# Designing a nanobody against a DUF3574 domain-containing protein

The target, a DUF3574 domain-containing protein from Fictibacillus macauensis ZFHKF-1: MGQFKTGVTQGFNFTTGTNYRITVGINDGDTNCQPIPTAQALAYIERVCSVTFPNGYTVLESVTGYTDRRTGRPYVQTSFVIIVLNTTEAEVLECVSLYSQRFNQRILVERTRVDYTYYK

The starting nanobody, numbered sequentially along its chain: QVQLQESGGGLVQAGGSLRLSCAASGTISSEIYMGWYRQAPGKERELVAGIGSLGAARYADSVKSRFTISRDNAKNTVYLQMNSLKPEDTAVYYCAALNLGVDFTEYWGQGTQVTVSS

Co-folded model of the target and the binder:
Amino acid sequence: MGQFKTGVTQGFNFTTGTNYRITVGINDGDTNCQPIPTAQALAYIERVCSVTFPNGYTVLESVTGYTDRRTGRPYVQTSFVIIVLNTTEAEVLECVSLYSQRFNQRILVERTRVDYTYYK
Amino acid sequence: QVQLQESGGGLVQAGGSLRLSCAASGTISSEIYMGWYRQAPGKERELVAGIGSLGAARYADSVKSRFTISRDNAKNTVYLQMNSLKPEDTAVYYCAALNLGVDFTEYWGQGTQVTVSS
Repeated sequence: MGQFKTGVTQGFNFTTGTNYRITVGINDGDTNCQPIPTAQALAYIERVCSVTFPNGYTVLESVTGYTDRRTGRPYVQTSFVIIVLNTTEAEVLECVSLYSQRFNQRILVERTRVDYTYYK
Repeated sequence: QVQLQESGGGLVQAGGSLRLSCAASGTISSEIYMGWYRQAPGKERELVAGIGSLGAARYADSVKSRFTISRDNAKNTVYLQMNSLKPEDTAVYYCAALNLGVDFTEYWGQGTQVTVSS
């Protein structure tokens, strides 16, 4: 742990909150193929987020690798990582249930405690 | 393909309560998000409360603690319990549904008048 320097008169005023990270792969869970064009999948993902998370959300396009447990074959898929602060577990559940149904996929949900602030 | 029927509006004294109901019929997706909007004369329609199919509820700041949204998925019906009513709550209240499972189609009811007298 380093020592803070003299002269830091302005700092961040953090709030403690809960961050959700949701990873949605867009390959079909049964075929391991992508049945929905990436632009269409993103449009759906963003529309659901806009309804579900009115306090804000971030969506990142990403790549997810995985191995089919039955065959041992590796696959790579386009995925989207959704980052949401200032929401509830109930809202996240609503969101991921829609994605699970739309994409026929297991949805990864991570929850972390964070300190956050908005700097102006 | 979805029809929405509101009921329960009327005239009530300030401080009183009303319960609005909205029954949905037709081809109903299990992934329908439902809610209540209101519009006072000369003002824009505004969200009052919304509820997802799993029961996650959301409220406008002006009605938090006073209004409660709930849904009965077996009856495809959404309720708005309005307590501690104020003259500022006077508006036509509209039920709305958004189909998130298929095509993002928005459905609207005909509206029900709520009038709160001082």

Every structure and every shift in binding described here is computed, not measured.

## 1. What comes of changing Ser53 to Gly and Arg58 to Tyr?

The pair is predicted to destabilize the complex. In the starting binder's CDR2 loop, the Ser53 backbone hydrogen-bonds to target Glu94, while Arg58 bonds to the backbone of target Val51 and rests against target Pro54. Glycine may loosen the loop, and tyrosine may miss arginine's bond, but the mutant has no reliable pose to check.

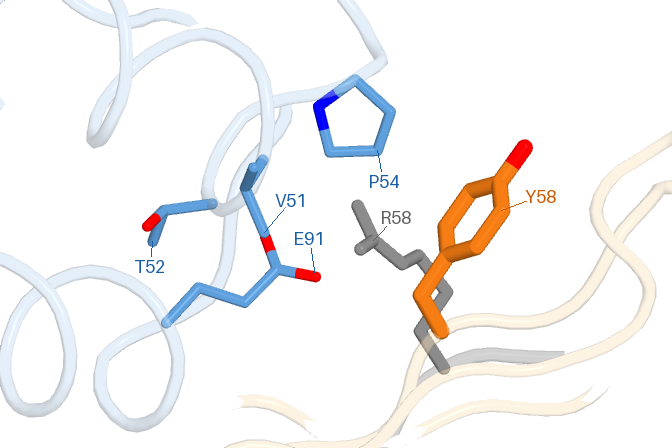
Arg58 to Tyr near target Val51 and Pro54, with the old side chain gray, the new one orange and target residues blue. The close-ups each come from a single predicted structure, whose polar contacts are dashed; some don't hold up in repeat predictions, and the text doesn't count them.

## 2. How about Leu54 to Asp with Leu98 to Phe?

These are predicted to destabilize the complex severely, leaving its geometry uncertain. Binder Leu54 lies against target Leu93 and Glu94, so aspartate would bring a negative charge beside another. In CDR3, binder Leu98 touches target Val51, where a ring may fit poorly.

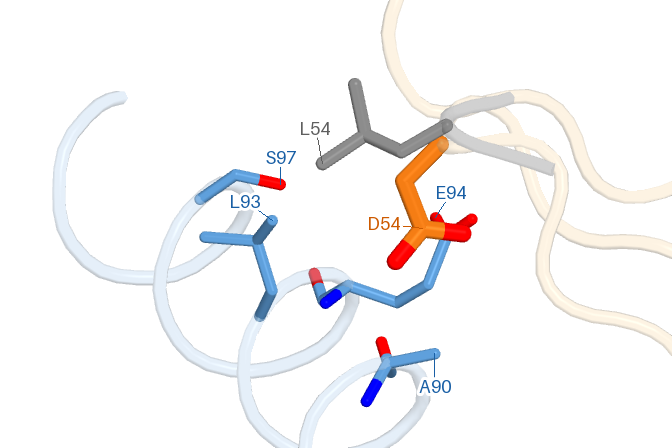
Leu54 to Asp, laid onto the earlier pose, near target Leu93 and Glu94.

## 3. What do Ser53 to Pro and Leu98 to Val do?

The model predicts a less stable complex and cannot place the binder confidently. Proline lacks a backbone NH, which could cost binder position 53 its bond to target Glu94. The shorter valine may also fall short of target Val51.

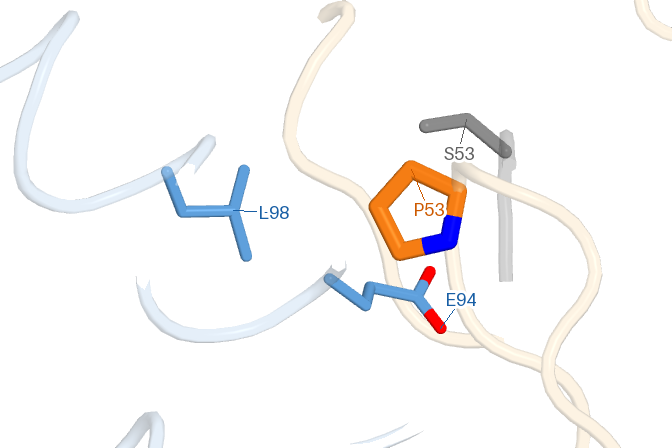
Ser53 to Pro beside target Glu94 and Leu98.

## 4. What follows from Ala56 to Leu and Phe104 to Ile?

Strong destabilization is predicted, with no dependable pose. Binder Ala56 nestles against target Ala90, Glu91 and Glu94, where leucine may be too big. Isoleucine, meanwhile, removes the flat CDR3 ring that rests on target Tyr44 and Arg47.

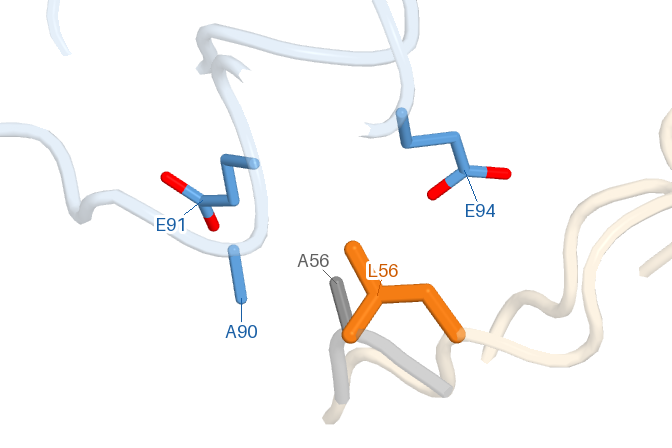
Ala56 to Leu beside target Ala90, Glu91 and Glu94.

## 5. What if we change Gly52 to Arg and Gly101 to Asp?

This mutant is predicted to destabilize the complex sharply, and its placement is unresolved. Binder Gly52 only grazes target Glu94, as binder Gly101 does target Tyr44. Glycines can matter for the room and backbone angles they allow, and charged side chains may disturb either.

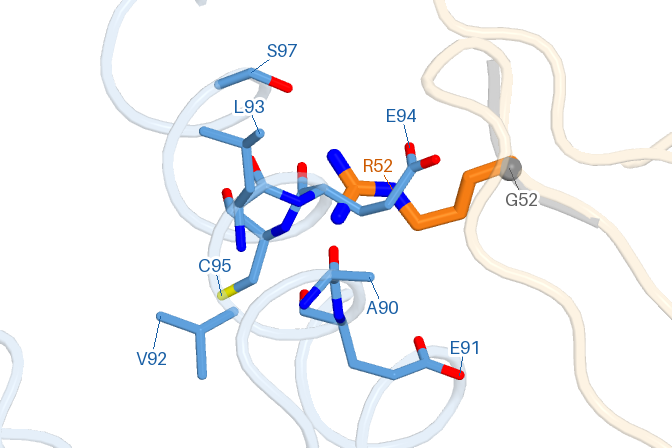
Gly52 to Arg, laid onto the earlier pose, near target Glu91, Glu94 and Ser97.

## 6. How do Leu54 to Ser and Leu98 to Tyr fare?

They are predicted to destabilize the complex greatly. Serine offers little surface to target Leu93 and Glu94, and tyrosine puts a bulky ring where leucine meets target Val51. With no trustworthy pose, the shared suspect with mutant 2 is the loss of both binder leucines.

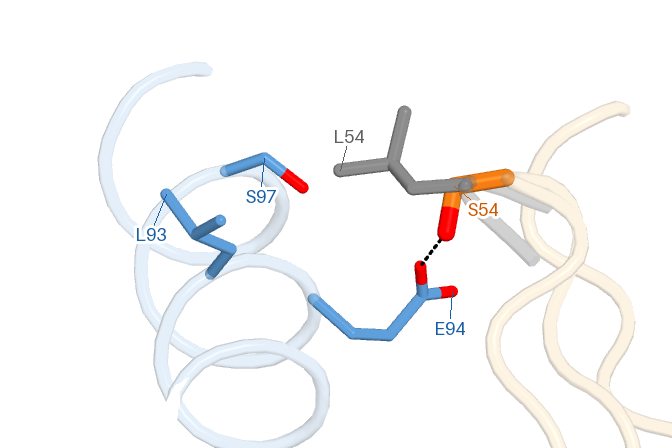
Leu54 to Ser near target Leu93, Glu94 and Ser97.

## 7. What happens with Leu54 to Phe and Arg58 to Gln?

Together they are predicted to stabilize the complex, and this mutant becomes the current lead. Binder Phe54 keeps the backbone bond to target Glu94, and its ring shifts the packing from target Leu93 toward Ser97 and Leu98. Binder Gln58 retains arginine's contacts and adds hydrogen bonds to target Glu91 and the Thr52 backbone, plausibly because its amide can both donate and accept.

In CDR1, Ser30 gains a bond to target Gln101, and Glu31 to target Tyr44. CDR3 gives some ground: binder Leu98 leaves target Val51, and binder Leu100 loses its contacts with target Tyr44 and Leu98.

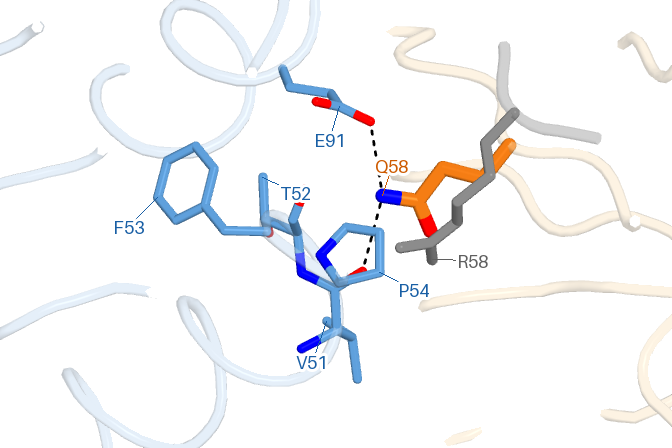
Arg58 to Gln among target Val51, Thr52, Pro54 and Glu91.

## 8. Where do Tyr33 to Trp and Phe54 to Ile take the current lead?

They are predicted to destabilize the complex heavily, and no clear pose emerges. Tryptophan may crowd the spot where CDR1's Tyr33 meets target Val51. Isoleucine, branched near the backbone, may not cover target Ser97 and Leu98 as the ring does.

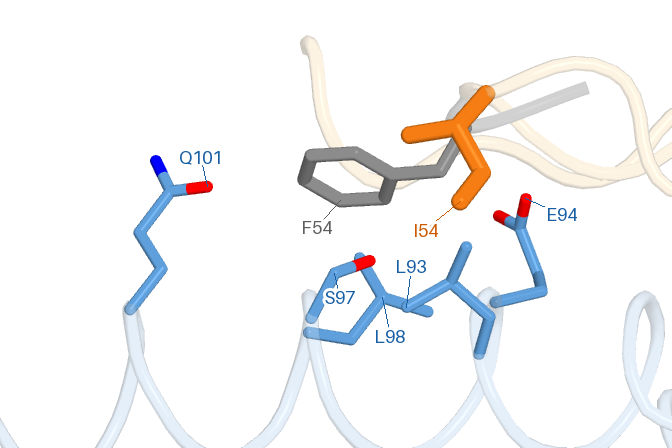
Phe54 to Ile near target Glu94, Ser97 and Leu98.

## 9. What about Gly52 to Gln with Gln58 to Thr?

A large loss of stability is predicted, without a convincing pose. Threonine is probably too short to bridge target Thr52 and Glu91 as binder Gln58 does. Glutamine at binder position 52 adds bulk near target Glu94, where space may be scarce.

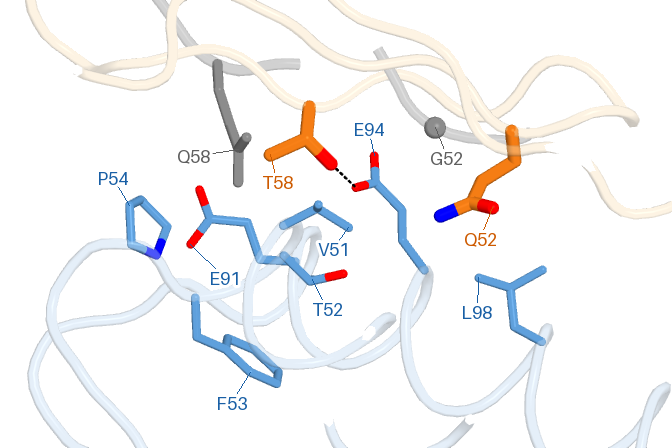
Gln58 to Thr and Gly52 to Gln near target Thr52, Pro54, Glu91 and Glu94.

## 10. What is the effect of Ile32 to Thr and Phe104 to Tyr?

The combination is predicted to stabilize the complex, and both changes join the current lead. Binder position 32 has no lasting contact with the target before or after. Binder Tyr104 leans on target Arg47 just as phenylalanine does, a common pairing of ring and arginine. The contacts do not explain the gain.

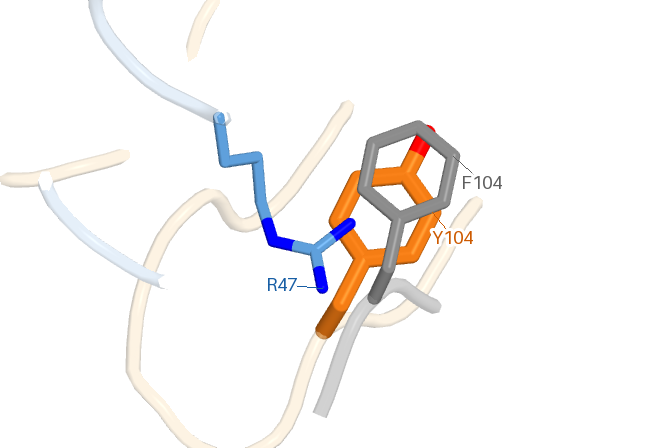
Phe104 to Tyr beside target Arg47.

## 11. How does the complex take Phe54 to Val and Gly101 to Arg?

The predicted result is marked destabilization, with the binder's position in doubt. Valine has much less surface than phenylalanine to lay on target Glu94, Ser97 and Leu98. Binder Gly101 now skims target Tyr44, Arg47 and Arg102, so another arginine could bring crowding and repulsion.

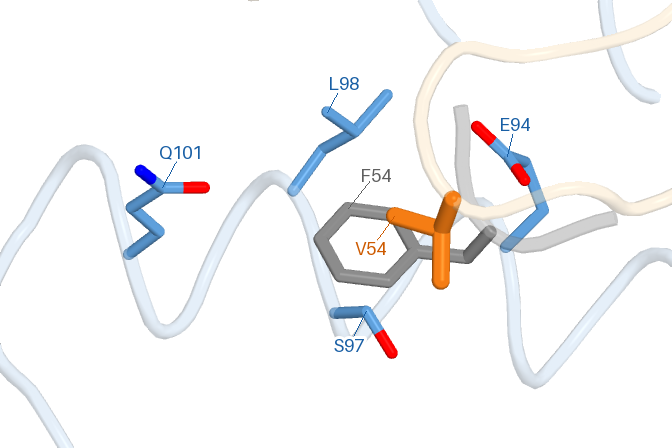
Phe54 to Val near target Glu94, Ser97 and Leu98.

## 12. And Tyr33 to Asn with Phe54 to Met?

These are predicted to destabilize the complex substantially, with no settled pose. Asparagine swaps the ring on target Val51 for a small polar group. Methionine is hydrophobic but flexible, and may not reproduce the flat face that binder Phe54 presents to the target helix.

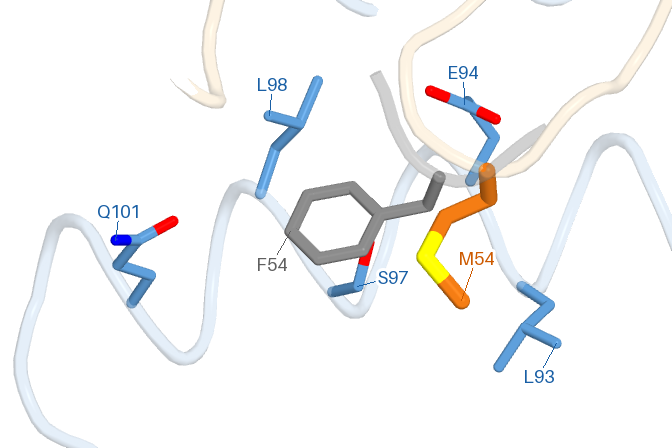
Phe54 to Met near target Glu94, Ser97 and Leu98.

## 13. What results from Ser30 to Met and Val102 to Tyr?

This pair is predicted to stabilize the complex and is carried into the current lead. Binder Val102 only brushes target Tyr44 and Arg102, whereas tyrosine settles against both and reaches target Ile36 and Gln40. Binder Met30 gives up serine's bond to target Gln101, just skimming it and target Leu98.

Elsewhere, binder Gln58 gains packing on target Thr52, while binder Ala56 loses it on target Ala90, and binder Leu100 on target Arg47. The tyrosine's broad contact is the likelier source of the gain, though neither change is tested alone.

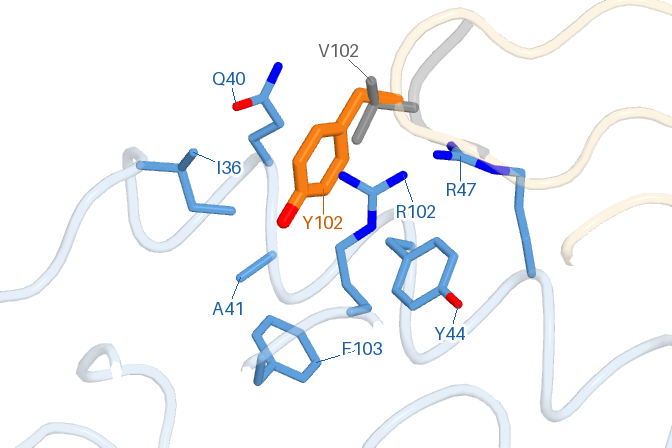
Val102 to Tyr among target Ile36, Gln40, Tyr44 and Arg102.

## 14. What do Leu100 to Phe and Gly101 to Arg bring?

They are predicted to destabilize the complex drastically, and the pose is unreliable. Both original binder residues now hydrogen-bond to target Arg47 through their backbones, and Leu100 sits on target Val48 and Val51. Larger side chains could displace this stretch, and the new arginine again faces target arginines.

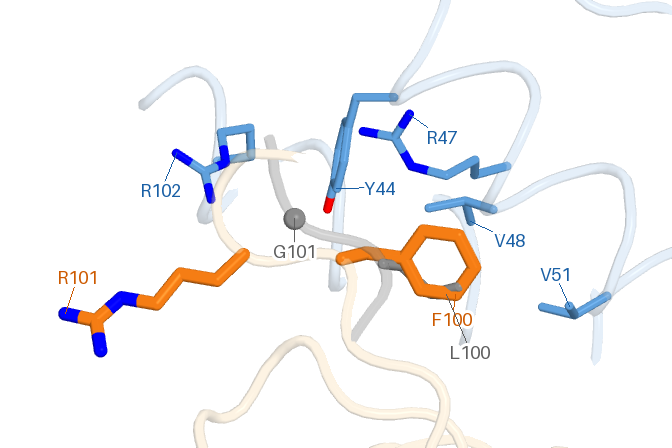
Leu100 to Phe and Gly101 to Arg, laid onto the earlier pose, near target Arg47, Val48 and Val51.

## 15. What happens on changing Gly52 to Ala and Ser53 to Thr?

Despite their modest size, these changes are predicted to destabilize the complex strongly. Binder Ala52 presses on target Glu94, which glycine only grazes, and Thr53 keeps the backbone bond to it. Binder Gln58 trades packing on target Thr52 for a bond to the target Val51 backbone, and binder Leu100 regains target Arg47.

These contacts do not account for the drop. Loop strain is possible, and every mutant replacing Gly52 fares much worse, though always with a second change.

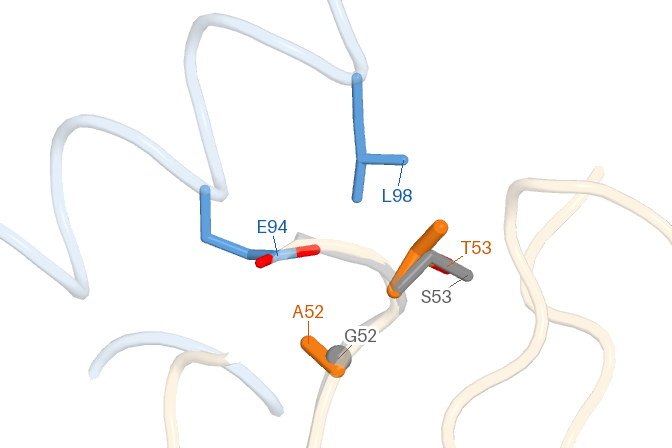
Ser53 to Thr and Gly52 to Ala near target Glu94 and Leu98.

## 16. How do Phe54 to Trp and Leu100 to Met compare?

They are predicted to destabilize the complex. Binder Trp54 keeps phenylalanine's contacts with target Glu94, Ser97 and Leu98, while Met100 keeps leucine's and adds packing on target Arg47. The contacts offer no clear cause, though the larger ring or more flexible chain may fit less comfortably.

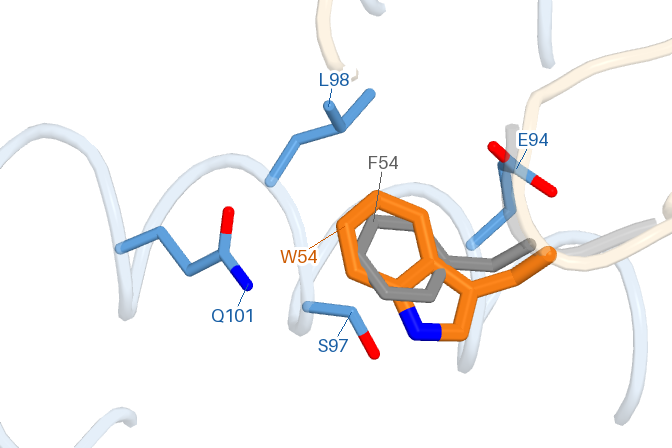
Phe54 to Trp beside target Glu94, Ser97 and Leu98.

## 17. What comes of Ala56 to Lys and Tyr102 to Thr?

The prediction is a far less stable complex with no firm pose. Lysine could pair with target Glu91 or Glu94 but, like leucine earlier, may not fit in binder Ala56's place. Threonine cannot span the patch from target Ile36 to Arg102 that the binder's tyrosine covers.

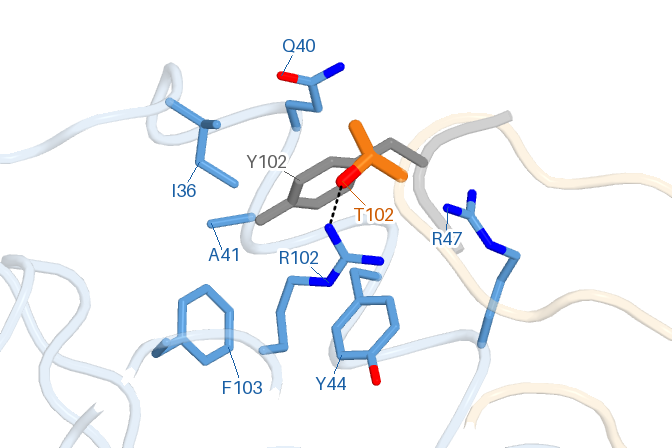
Tyr102 to Thr near target Ile36, Gln40, Tyr44 and Arg102.

## What does this target want from a binder?

The best design is mutant 13, predicted to form a far more stable complex than the start, with a confidently modelled interface. It carries Ser30 to Met, Ile32 to Thr, Leu54 to Phe, Arg58 to Gln, Val102 to Tyr and Phe104 to Tyr.

Its sequence: QVQLQESGGGLVQAGGSLRLSCAASGTISMETYMGWYRQAPGKERELVAGIGSFGAAQYADSVKSRFTISRDNAKNTVYLQMNSLKPEDTAVYYCAALNLGYDYTEYWGQGTQVTVSS

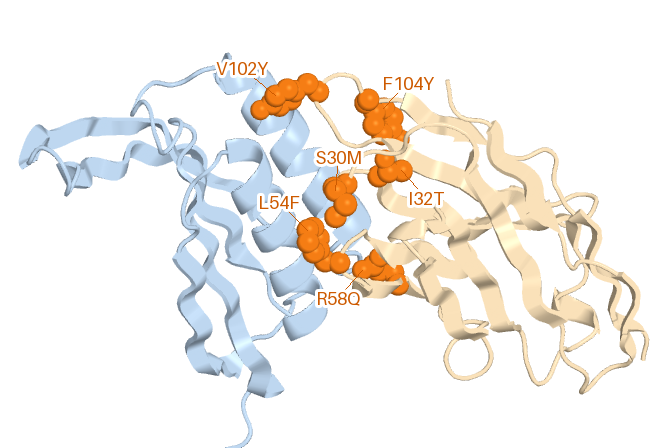
The whole final complex, with the target pale blue, the binder pale orange and side chains that differ from the start as orange spheres.

The predictions favor a CDR2 whose backbone, from Ser53 to Ala56, hydrogen-bonds to target Glu94, with small residues at binder positions 52, 53 and 56. They prefer phenylalanine at binder position 54, against target Ser97 and Leu98, and glutamine at 58, linking target Thr52 and Glu91.

In CDR3, they favor Leu100 on target Val48 and Val51, with its backbone and Gly101's bonded to target Arg47. Binder Tyr102 covers target Ile36, Gln40, Tyr44 and Arg102, and binder Tyr104 rests on target Arg47. In CDR1, Tyr33 meets target Val51, while Glu31 bonds to target Tyr44 and forms a salt bridge with target Arg102.

The predictions argue against replacing binder Gly52 or Gly101, enlarging Ala56, putting small or polar residues at 54, or losing the rings at 102 and 104. Because every mutant pairs two changes, these preferences remain inferences.